Designing a minibinder against a STAS domain-containing protein

How can one small protein satisfy an exposed strand edge, a greasy helical face and the charged side chains around them? That is the problem posed by this site on a STAS domain-containing protein. All structures and binding effects described here are computed predictions, not laboratory measurements.

Target sequence: MYAPQPLAVPRPVSLRLIGVLDDDLVRSFAALERGMSGFAGATVIVDVRDLQIRDEAEMDALAGAICAARAQGRDVRLDARTVPWRRVLKKNLSAQPPVDSALRSDVRRTAIIAHSAQPSKRIRK

Starting binder, 63 residues: SSYIFGIRFSSNGYSFPESEAELELRLGKNFSINVLFPKELAENPEFRKRMISIFEEIKKELQ

Co-folded model of the target and the binder:
């Protein structure tokens, strides 16, 4: 059976969540992570260092989305430096001890912006 | 601009030793999600097509 070749992603992909953690962000993250699950073997690192939290219930919702992805067999890890995130994840983990990959060289803080354009109605929209 | 939904590819990474690329998904409201990935994927047509498709799905879900 021939199928389109899956995209191979040779290194972890980082998802930086920036701004206010709300229900729409959690829904967006879940949909994005789910859509990316077609990339063969990709590890996803969720970076929450720039995330503003107004309500701990929304931390639980994000942790739940991460745990749901892990339950589907996907390698999703939280890059968190704060104790509240580790505690919330421990409550919601279904299979594995927390994995902190903040020191992995493949996920670099400094690789963020070398070229940018205004937020806009492109690429392709 | 008042357009709150947008996707932007940035192909210049400041990194060692390899460049990474960043895709910014502006999804309205008070947040964005930035995808950082190996730079060689930025020019891959299948990757771009899939990310745009994902972005459109999210936009529909949030409207």
């Amino acid at each position: 059976m021939y199928a389109p070749q899956p995209l191979a992603v040779p290194r972890p992909v980082s998802l930086r969540l920036i701004g206010v953690l709300d229900d729409d962000l959690v829904r967006s993250f879940a949909a994005l992570e789910r859509g990316m699950s077609g990339f063969a073997g990709a590890t996803v690192i969720v970076d929450v260092r720039d995330l503003q939290i107004r309500d701990e219930a929304e931390m639980d919702a994000l942790a739940g989305a991460i745990c749901a992805a892990r339950a589907q067999g996907r390698d999703v890890r939280l890059d968190a430096r704060t104790v509240p995130w580790r505690r919330v994840l421990k409550k919601n983990l279904s299979a594995q001890p927390p994995v902190d990959s903040a020191l992995r060289s493949d996920v670099r803080r400094t690789a963020i912006i070398a070229h940018s354009a205004q937020p806009s109605k492109r690429i392709r929209k | 601009s008042s357009y709150i939904f947008g996707i932007r590819f940035s192909s210049n990474g400041y990194s060692f030793p390899e460049s990474e690329a960043e895709l910014e998904l502006r999804l309205g409201k008070n947040f964005s999600i930035n995808v950082l990935f190996p730079k060689e994927l930025a020019e891959n047509p299948e990757f771009r097509k899939r990310m745009i498709s994902i972005f459109e799905e999210i936009k529909k879900e949030l409207q």

The binder's third strand pairs with the target backbone from Ser14 to Val20, while its second helix lies against the target's helical face. Each candidate is made from the baseline, the best design so far, and compared with it. Mutations always belong to the binder, and target residues are marked as such.

Problem: What follows from p.Arg8Gly, p.Ser15Leu and p.Asn34Met? First-strand Arg8 and loop Ser15 lack stable contacts; third-strand Asn34 pairs with target Arg16 and touches target Ile18.

Solution: Predicted binding is essentially unchanged, and the baseline stays. Met34 keeps both contacts, plausibly because backbone pairing tolerates different side chains.

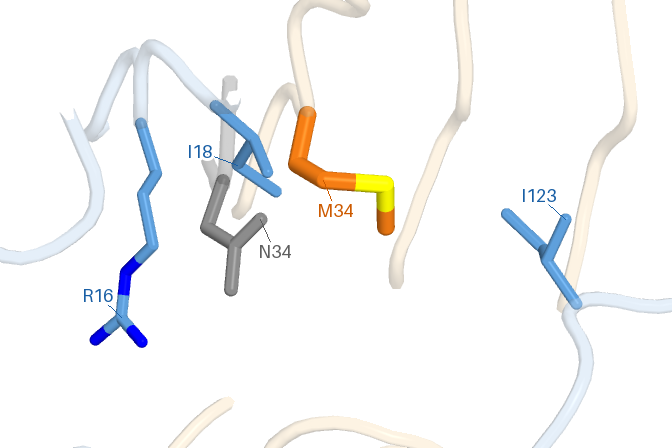
The p.Asn34Met site, with the old side chain gray, the new one orange, and target Arg16 and Ile18 blue. In every panel, a dashed line is a polar contact in that particular model; the text counts only contacts that most of the models share.

Problem: How do p.Glu24Pro, p.Pro38Arg and p.Glu46Asp fare? Second-strand Glu24 has no lasting partner, third-strand Pro38 meets target Val9 and Arg11, and helical Glu46 meets target Leu7.

Solution: The predicted loss is large. Arg38 sits near target Arg11, and Asp46 loses contact. Charge repulsion and a proline within a strand may both contribute.

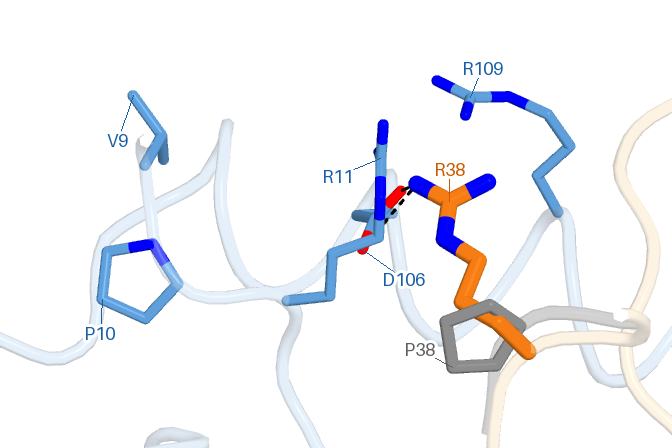
Mutation p.Pro38Arg beside target Val9 and Arg11.

Problem: What about p.Tyr14Glu, p.Glu24Gln and p.Arg50Tyr? Only second-helix Arg50 has a steady partner, target Phe39.

Solution: Predicted binding is reduced. Tyr50 reaches the target's amino terminus and Gly35, but the binder shifts and its Glu22 loses a salt bridge to target Arg16, perhaps outweighing the additions.

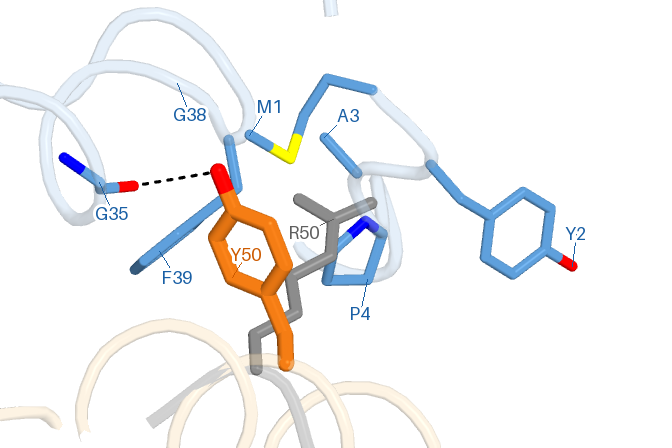
Mutation p.Arg50Tyr with target Tyr2, Gly35 and Phe39.

Problem: Second-helix Phe47 and Met51 touch target Phe39, and Phe47 also target Leu7. What do p.Phe47Leu and p.Met51Leu do alongside p.Arg26Met, outside the interface?

Solution: The candidate strongly underperforms in silico. Leu47 keeps only target Phe39, and Leu51 hardly reaches the target. Leucines may fill this space poorly.

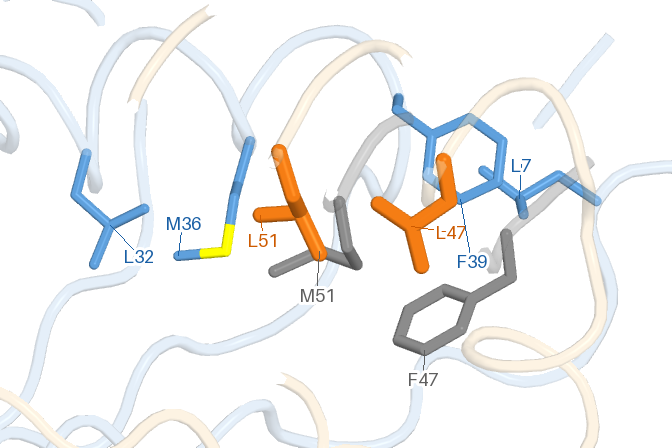
Mutations p.Met51Leu and p.Phe47Leu near target Met36 and Phe39.

Problem: What results from p.Phe16Leu, p.Asn34Asp and p.Leu36Ile? Loop Phe16 has no regular contact. On the pairing strand, Asn34 bonds to the backbone of target Arg16, and Leu36 leans on that arginine.

Solution: Predicted binding is improved, making this the baseline. Ile36 retains backbone pairing with target Ser14, while Asp34 replaces Glu22 as salt-bridge partner of target Arg16. That charge match probably helps, though its effect is not isolated.

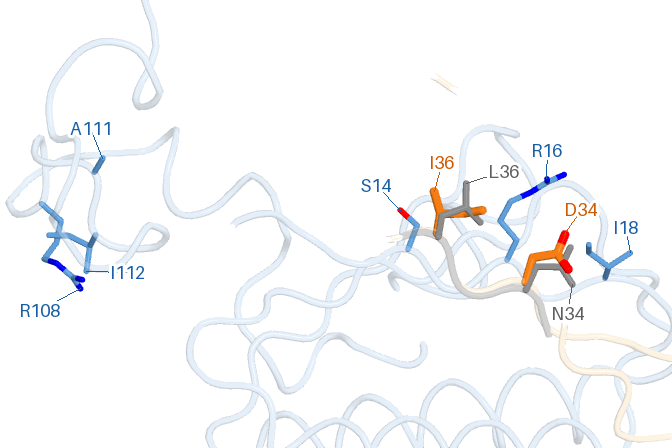
Mutations p.Leu36Ile and p.Asn34Asp opposite target Ser14, Arg16 and Ile18.

Problem: Ile36 pairs with target Ser14, Arg50 and Met51 contact target Phe39, and Arg50 now bonds to target Gln5. How do p.Ile36Leu, p.Arg50Glu and p.Met51Leu compare?

Solution: The predicted effect is strongly negative. Leu36 stays paired, Glu50 lacks the hydrogen bond, and Leu51 moves to target Met36, suggesting a poorly seated helix.

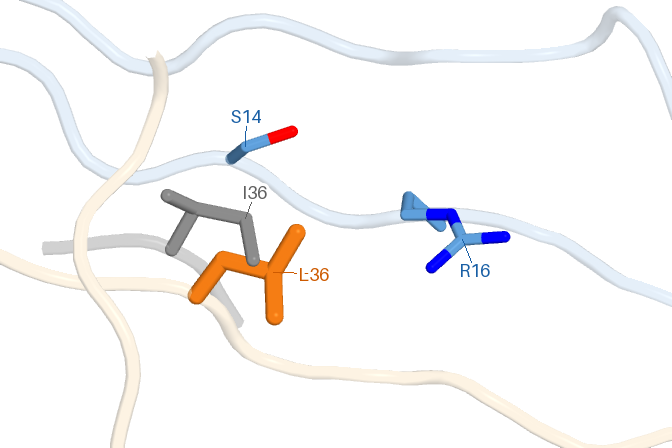
Mutation p.Ile36Leu beside target Ser14 and Arg16.

Problem: What happens with p.Phe31Lys, p.Ser32Asp and p.Glu40Arg? Third-strand Phe31 rests on target Asp24, Leu25 and Ser28; Ser32 pairs with target Ile18; first-helix Glu40 bridges to target Arg11.

Solution: Predicted binding is greatly reduced. Lys31 gains a salt bridge to target Asp22, apparently poor compensation for the lost aromatic packing, backbone pairing and Glu40 bridge.

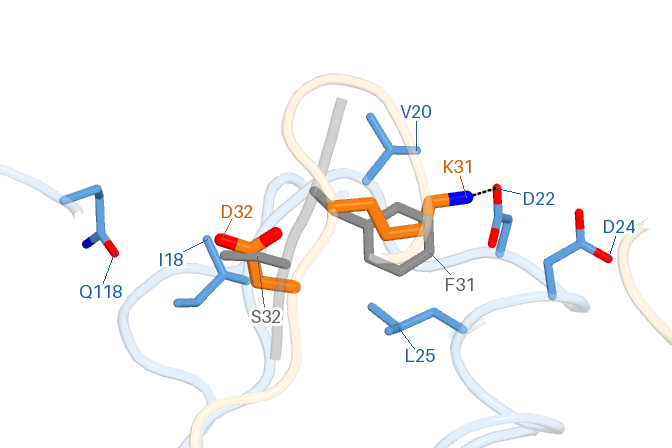
Mutations p.Phe31Lys and p.Ser32Asp near target Ile18, Asp22 and Leu25.

Problem: How do p.Glu40Asp, p.Asn44Gly and p.Leu62Val perform? Glu40 bridges to target Arg11, loop Asn44 grazes target Leu7, and second-helix Leu62 meets target Asp24.

Solution: There is a predicted loss. Asp40 preserves the bridge, so the sparse contact of the shorter Val62 or the flexibility of Gly44 may be responsible.

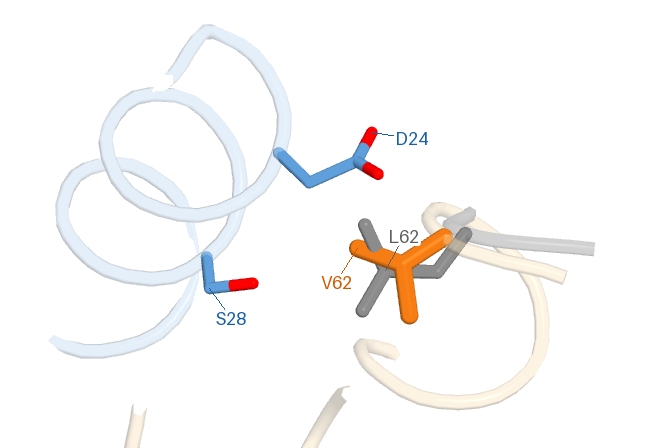
Mutation p.Leu62Val with target Asp24 and Ser28.

Problem: Along the second helix, Phe47 touches target Leu7 and Phe39, Ile58 target Ser28 and Leu32, and Leu62 target Asp24. What do p.Phe47Ala, p.Ile58Val and p.Leu62Met bring?

Solution: This candidate is predicted to bind worse. Val58 and Met62 remain in contact, but Ala47 scarcely reaches its partners, suggesting that the ring is missed.

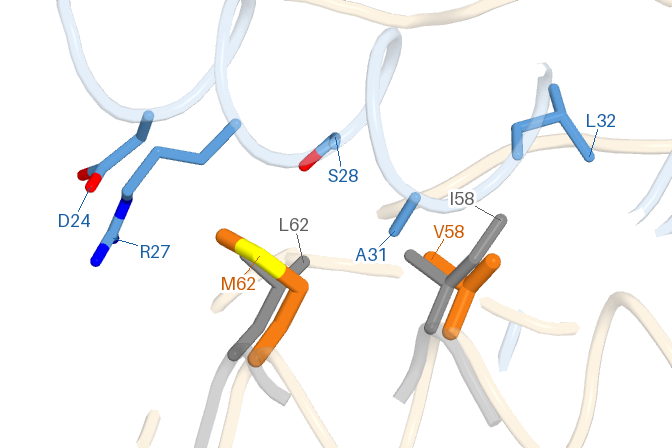
Mutations p.Ile58Val and p.Leu62Met facing target Asp24, Ser28 and Leu32.

Problem: What of p.Leu27Thr, p.Ile36Asn and p.Arg50His? Second-strand Leu27 brushes target Ser28, Ile36 pairs with target Ser14, and Arg50 engages target Gln5 and Phe39.

Solution: A large predicted loss follows. Asn36 stays paired and His50 bonds to target Gly35, but Asp34 loses its salt bridge. Asparagine may support the strand less well.

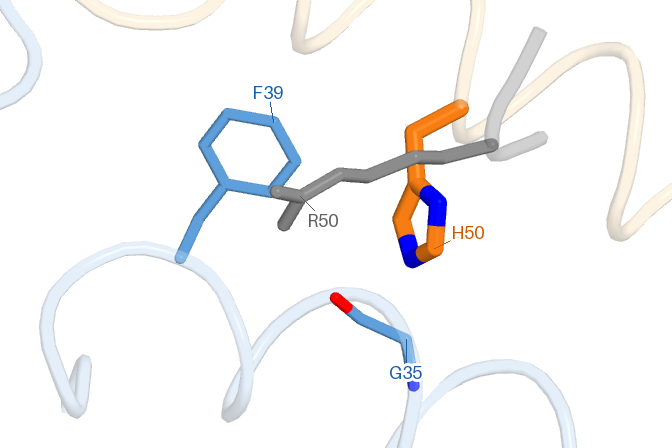
Mutation p.Arg50His near target Gly35 and Phe39.

Problem: Third-strand Ile33 and helical Ile58 share target Ser28 and Leu32, while Phe47 meets target Leu7 and Phe39. How do p.Ile33Leu, p.Phe47Tyr and p.Ile58Thr fare?

Solution: Predicted binding is sharply reduced, although all three still make contact. The contacts offer no clear explanation; polar Thr58 against target Leu32 is one possibility.

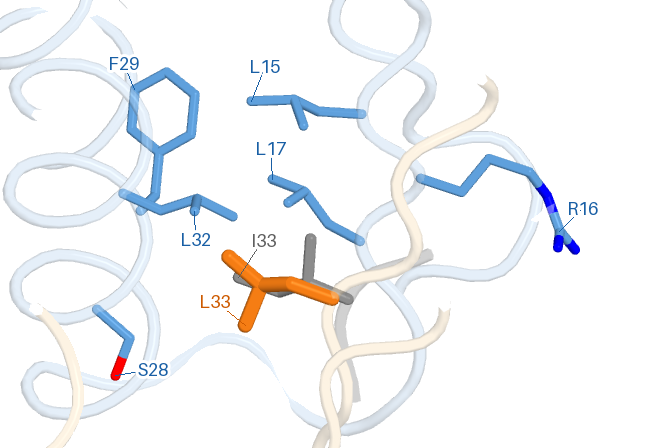
Mutation p.Ile33Leu among target Leu17, Phe29 and Leu32.

Problem: What comes of p.Asp34Glu, p.Arg50Ile and p.Ile54Tyr? Asp34 bridges to target Arg16, Arg50 bonds to target Gln5, and second-helix Ile54 nestles against target Leu32, Gly35 and Met36.

Solution: The candidate underperforms badly in silico. Glu34 keeps the bridge, Ile50 loses the hydrogen bond, and Tyr54 retains only target Gly35, suggesting that its ring is too bulky.

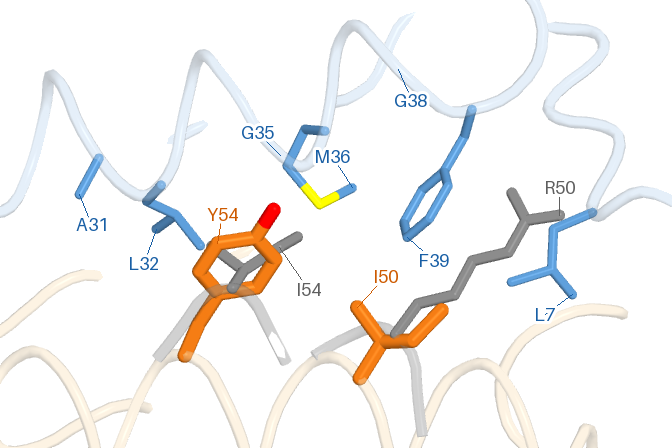
Mutations p.Ile54Tyr and p.Arg50Ile against target Gly35, Met36 and Phe39.

Problem: Leu27 skims target Ser28, and first-helix Lys39 skims target Arg11, the salt-bridge partner of Glu40. What follows from p.Leu27Asp, p.Lys39Tyr and p.Glu40Ser?

Solution: The design is predicted to bind much worse. None of the new residues holds a contact, and the bridges to target Arg11 and Arg16 both vanish, a likely cost.

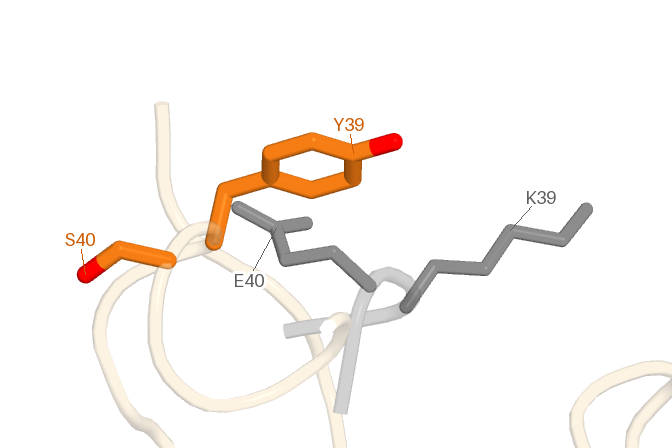
Mutations p.Glu40Ser and p.Lys39Tyr, with no target residue near enough to draw.

Problem: How do p.Leu41Gln, p.Phe47Tyr and p.Glu61Met compare? In the helices, Leu41 touches target Val9, Phe47 touches target Leu7 and Phe39, and Glu61 bridges to target Arg34.

Solution: The predicted effect is about neutral, so the baseline stands. Gln41 disengages, Tyr47 keeps target Phe39, and Met61 lies against target Arg27. The lost contacts seem dispensable.

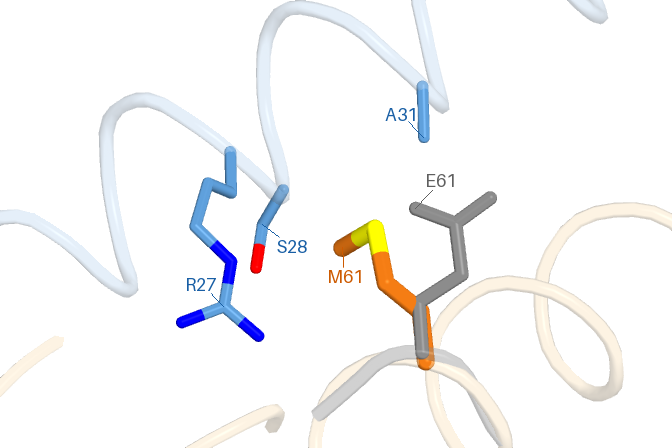
Mutation p.Glu61Met beside target Arg27, Ser28 and Ala31.

Problem: What about p.Glu20Tyr, p.Phe37Val and p.Ile54Leu? Second-strand Glu20 bridges to target Arg11, third-strand Phe37 grazes target Val13, and Ile54 meets target Leu32, Gly35 and Met36.

Solution: A predicted gain makes this the baseline. Tyr20 hydrogen-bonds to the backbone of target Pro12, Val37 settles against target Val13, and Leu54 keeps target Gly35 and Met36. A closer strand fit may contribute, but no single mutation can be credited.

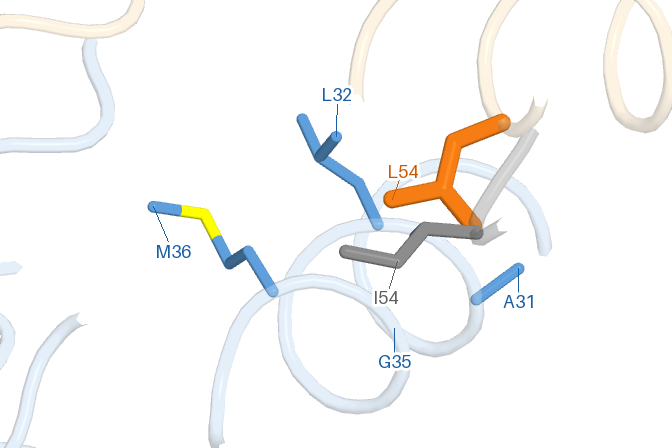
Mutation p.Ile54Leu with target Leu32, Gly35 and Met36.

Problem: Strand residues Leu25 and Val35 touch target Leu32 and target Leu15 and Met36, respectively; Leu54 touches target Gly35 and Met36. What do p.Leu25Ile, p.Val35Thr and p.Leu54Met do?

Solution: The predicted effect is negative. Ile25 and Thr35 keep their partners, while Met54 trades target Met36 for target Ala31. Burying threonine's hydroxyl among nonpolar groups may be costly.

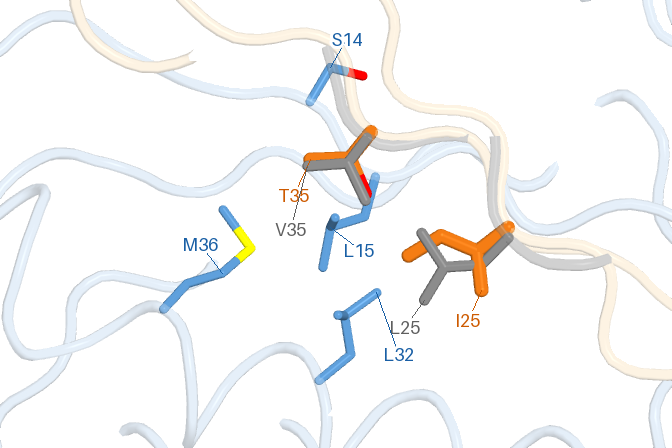
Mutations p.Val35Thr and p.Leu25Ile near target Leu15, Leu32 and Met36.

Problem: How do p.Glu18Met, p.Phe31Glu and p.Leu54Tyr perform? Loop Glu18 brushes target Arg11, Phe31 covers target Asp24, Leu25 and Ser28, and Leu54 meets target Gly35 and Met36.

Solution: The predicted loss is severe. Glu31 approaches target Asp22, Tyr54 misses target Met36, and Asn30 unpairs from target Val20. Repulsion and poor packing are likely causes.

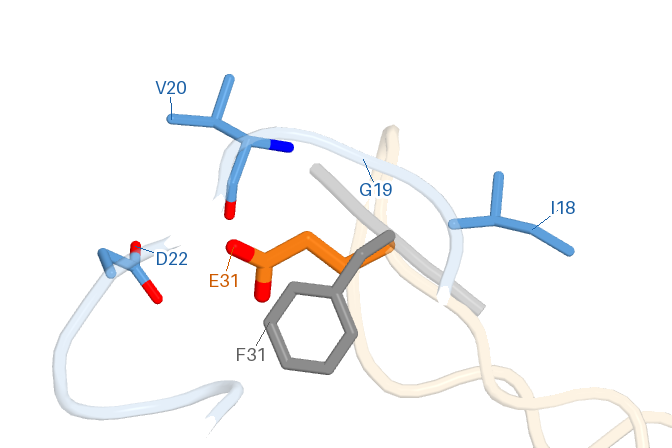
Mutation p.Phe31Glu near target Val20 and Asp22.

Problem: What results from p.Ile4His, p.Asp34Glu and p.Glu46Ala? Loop Ile4 has no stable partner, Asp34 bridges to target Arg16, and Glu46 touches target Phe39.

Solution: The candidate outperforms the baseline in silico and replaces it. His4 stays uninvolved, Ala46 retains target Phe39, and Glu34 keeps the bridge while adding packing against target Arg16 and Ile18. Its extra reach may help, which suggests that the earlier loss with Glu34 came from the accompanying mutations.

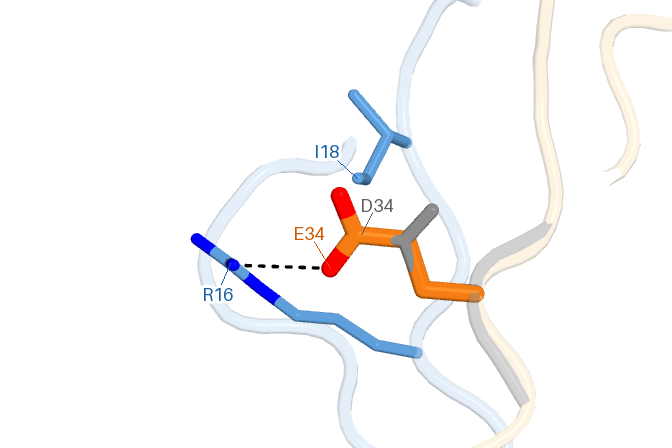
Mutation p.Asp34Glu opposite target Arg16 and Ile18.

That candidate is the best overall and is predicted to bind far better than the start. It carries p.Ile4His, p.Phe16Leu, p.Glu20Tyr, p.Asn34Glu, p.Leu36Ile, p.Phe37Val, p.Glu46Ala and p.Ile54Leu.

Final sequence: SSYHFGIRFSSNGYSLPESYAELELRLGKNFSIEVIVPKELAENPAFRKRMISLFEEIKKELQ

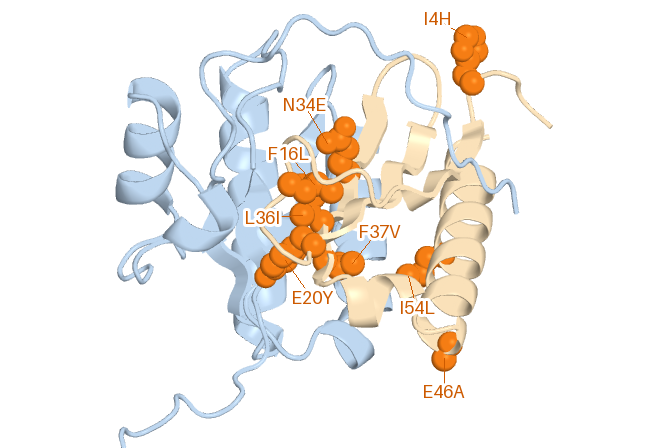
The final complex, with the target pale blue, the binder pale orange and altered side chains as orange spheres.

The predictions favor a binder that pairs with the target strand through positions 30, 32, 34 and 36, with acidic residues at 34 and 40 facing target Arg16 and Arg11. They favor nonpolar packing from binder Phe31, Ile33, Val35 and Val37, with Tyr20 nearby. On the binder's second helix, they favor an aromatic ring at 47, Arg50, Met51 and aliphatic side chains at 54, 58 and 62. Because mutations come in groups, individual preferences remain inferences, but the predictions disfavor charge at 31, arginine at 38 or 40, leucine at 51, tyrosine at 54 and threonine at 35 or 58.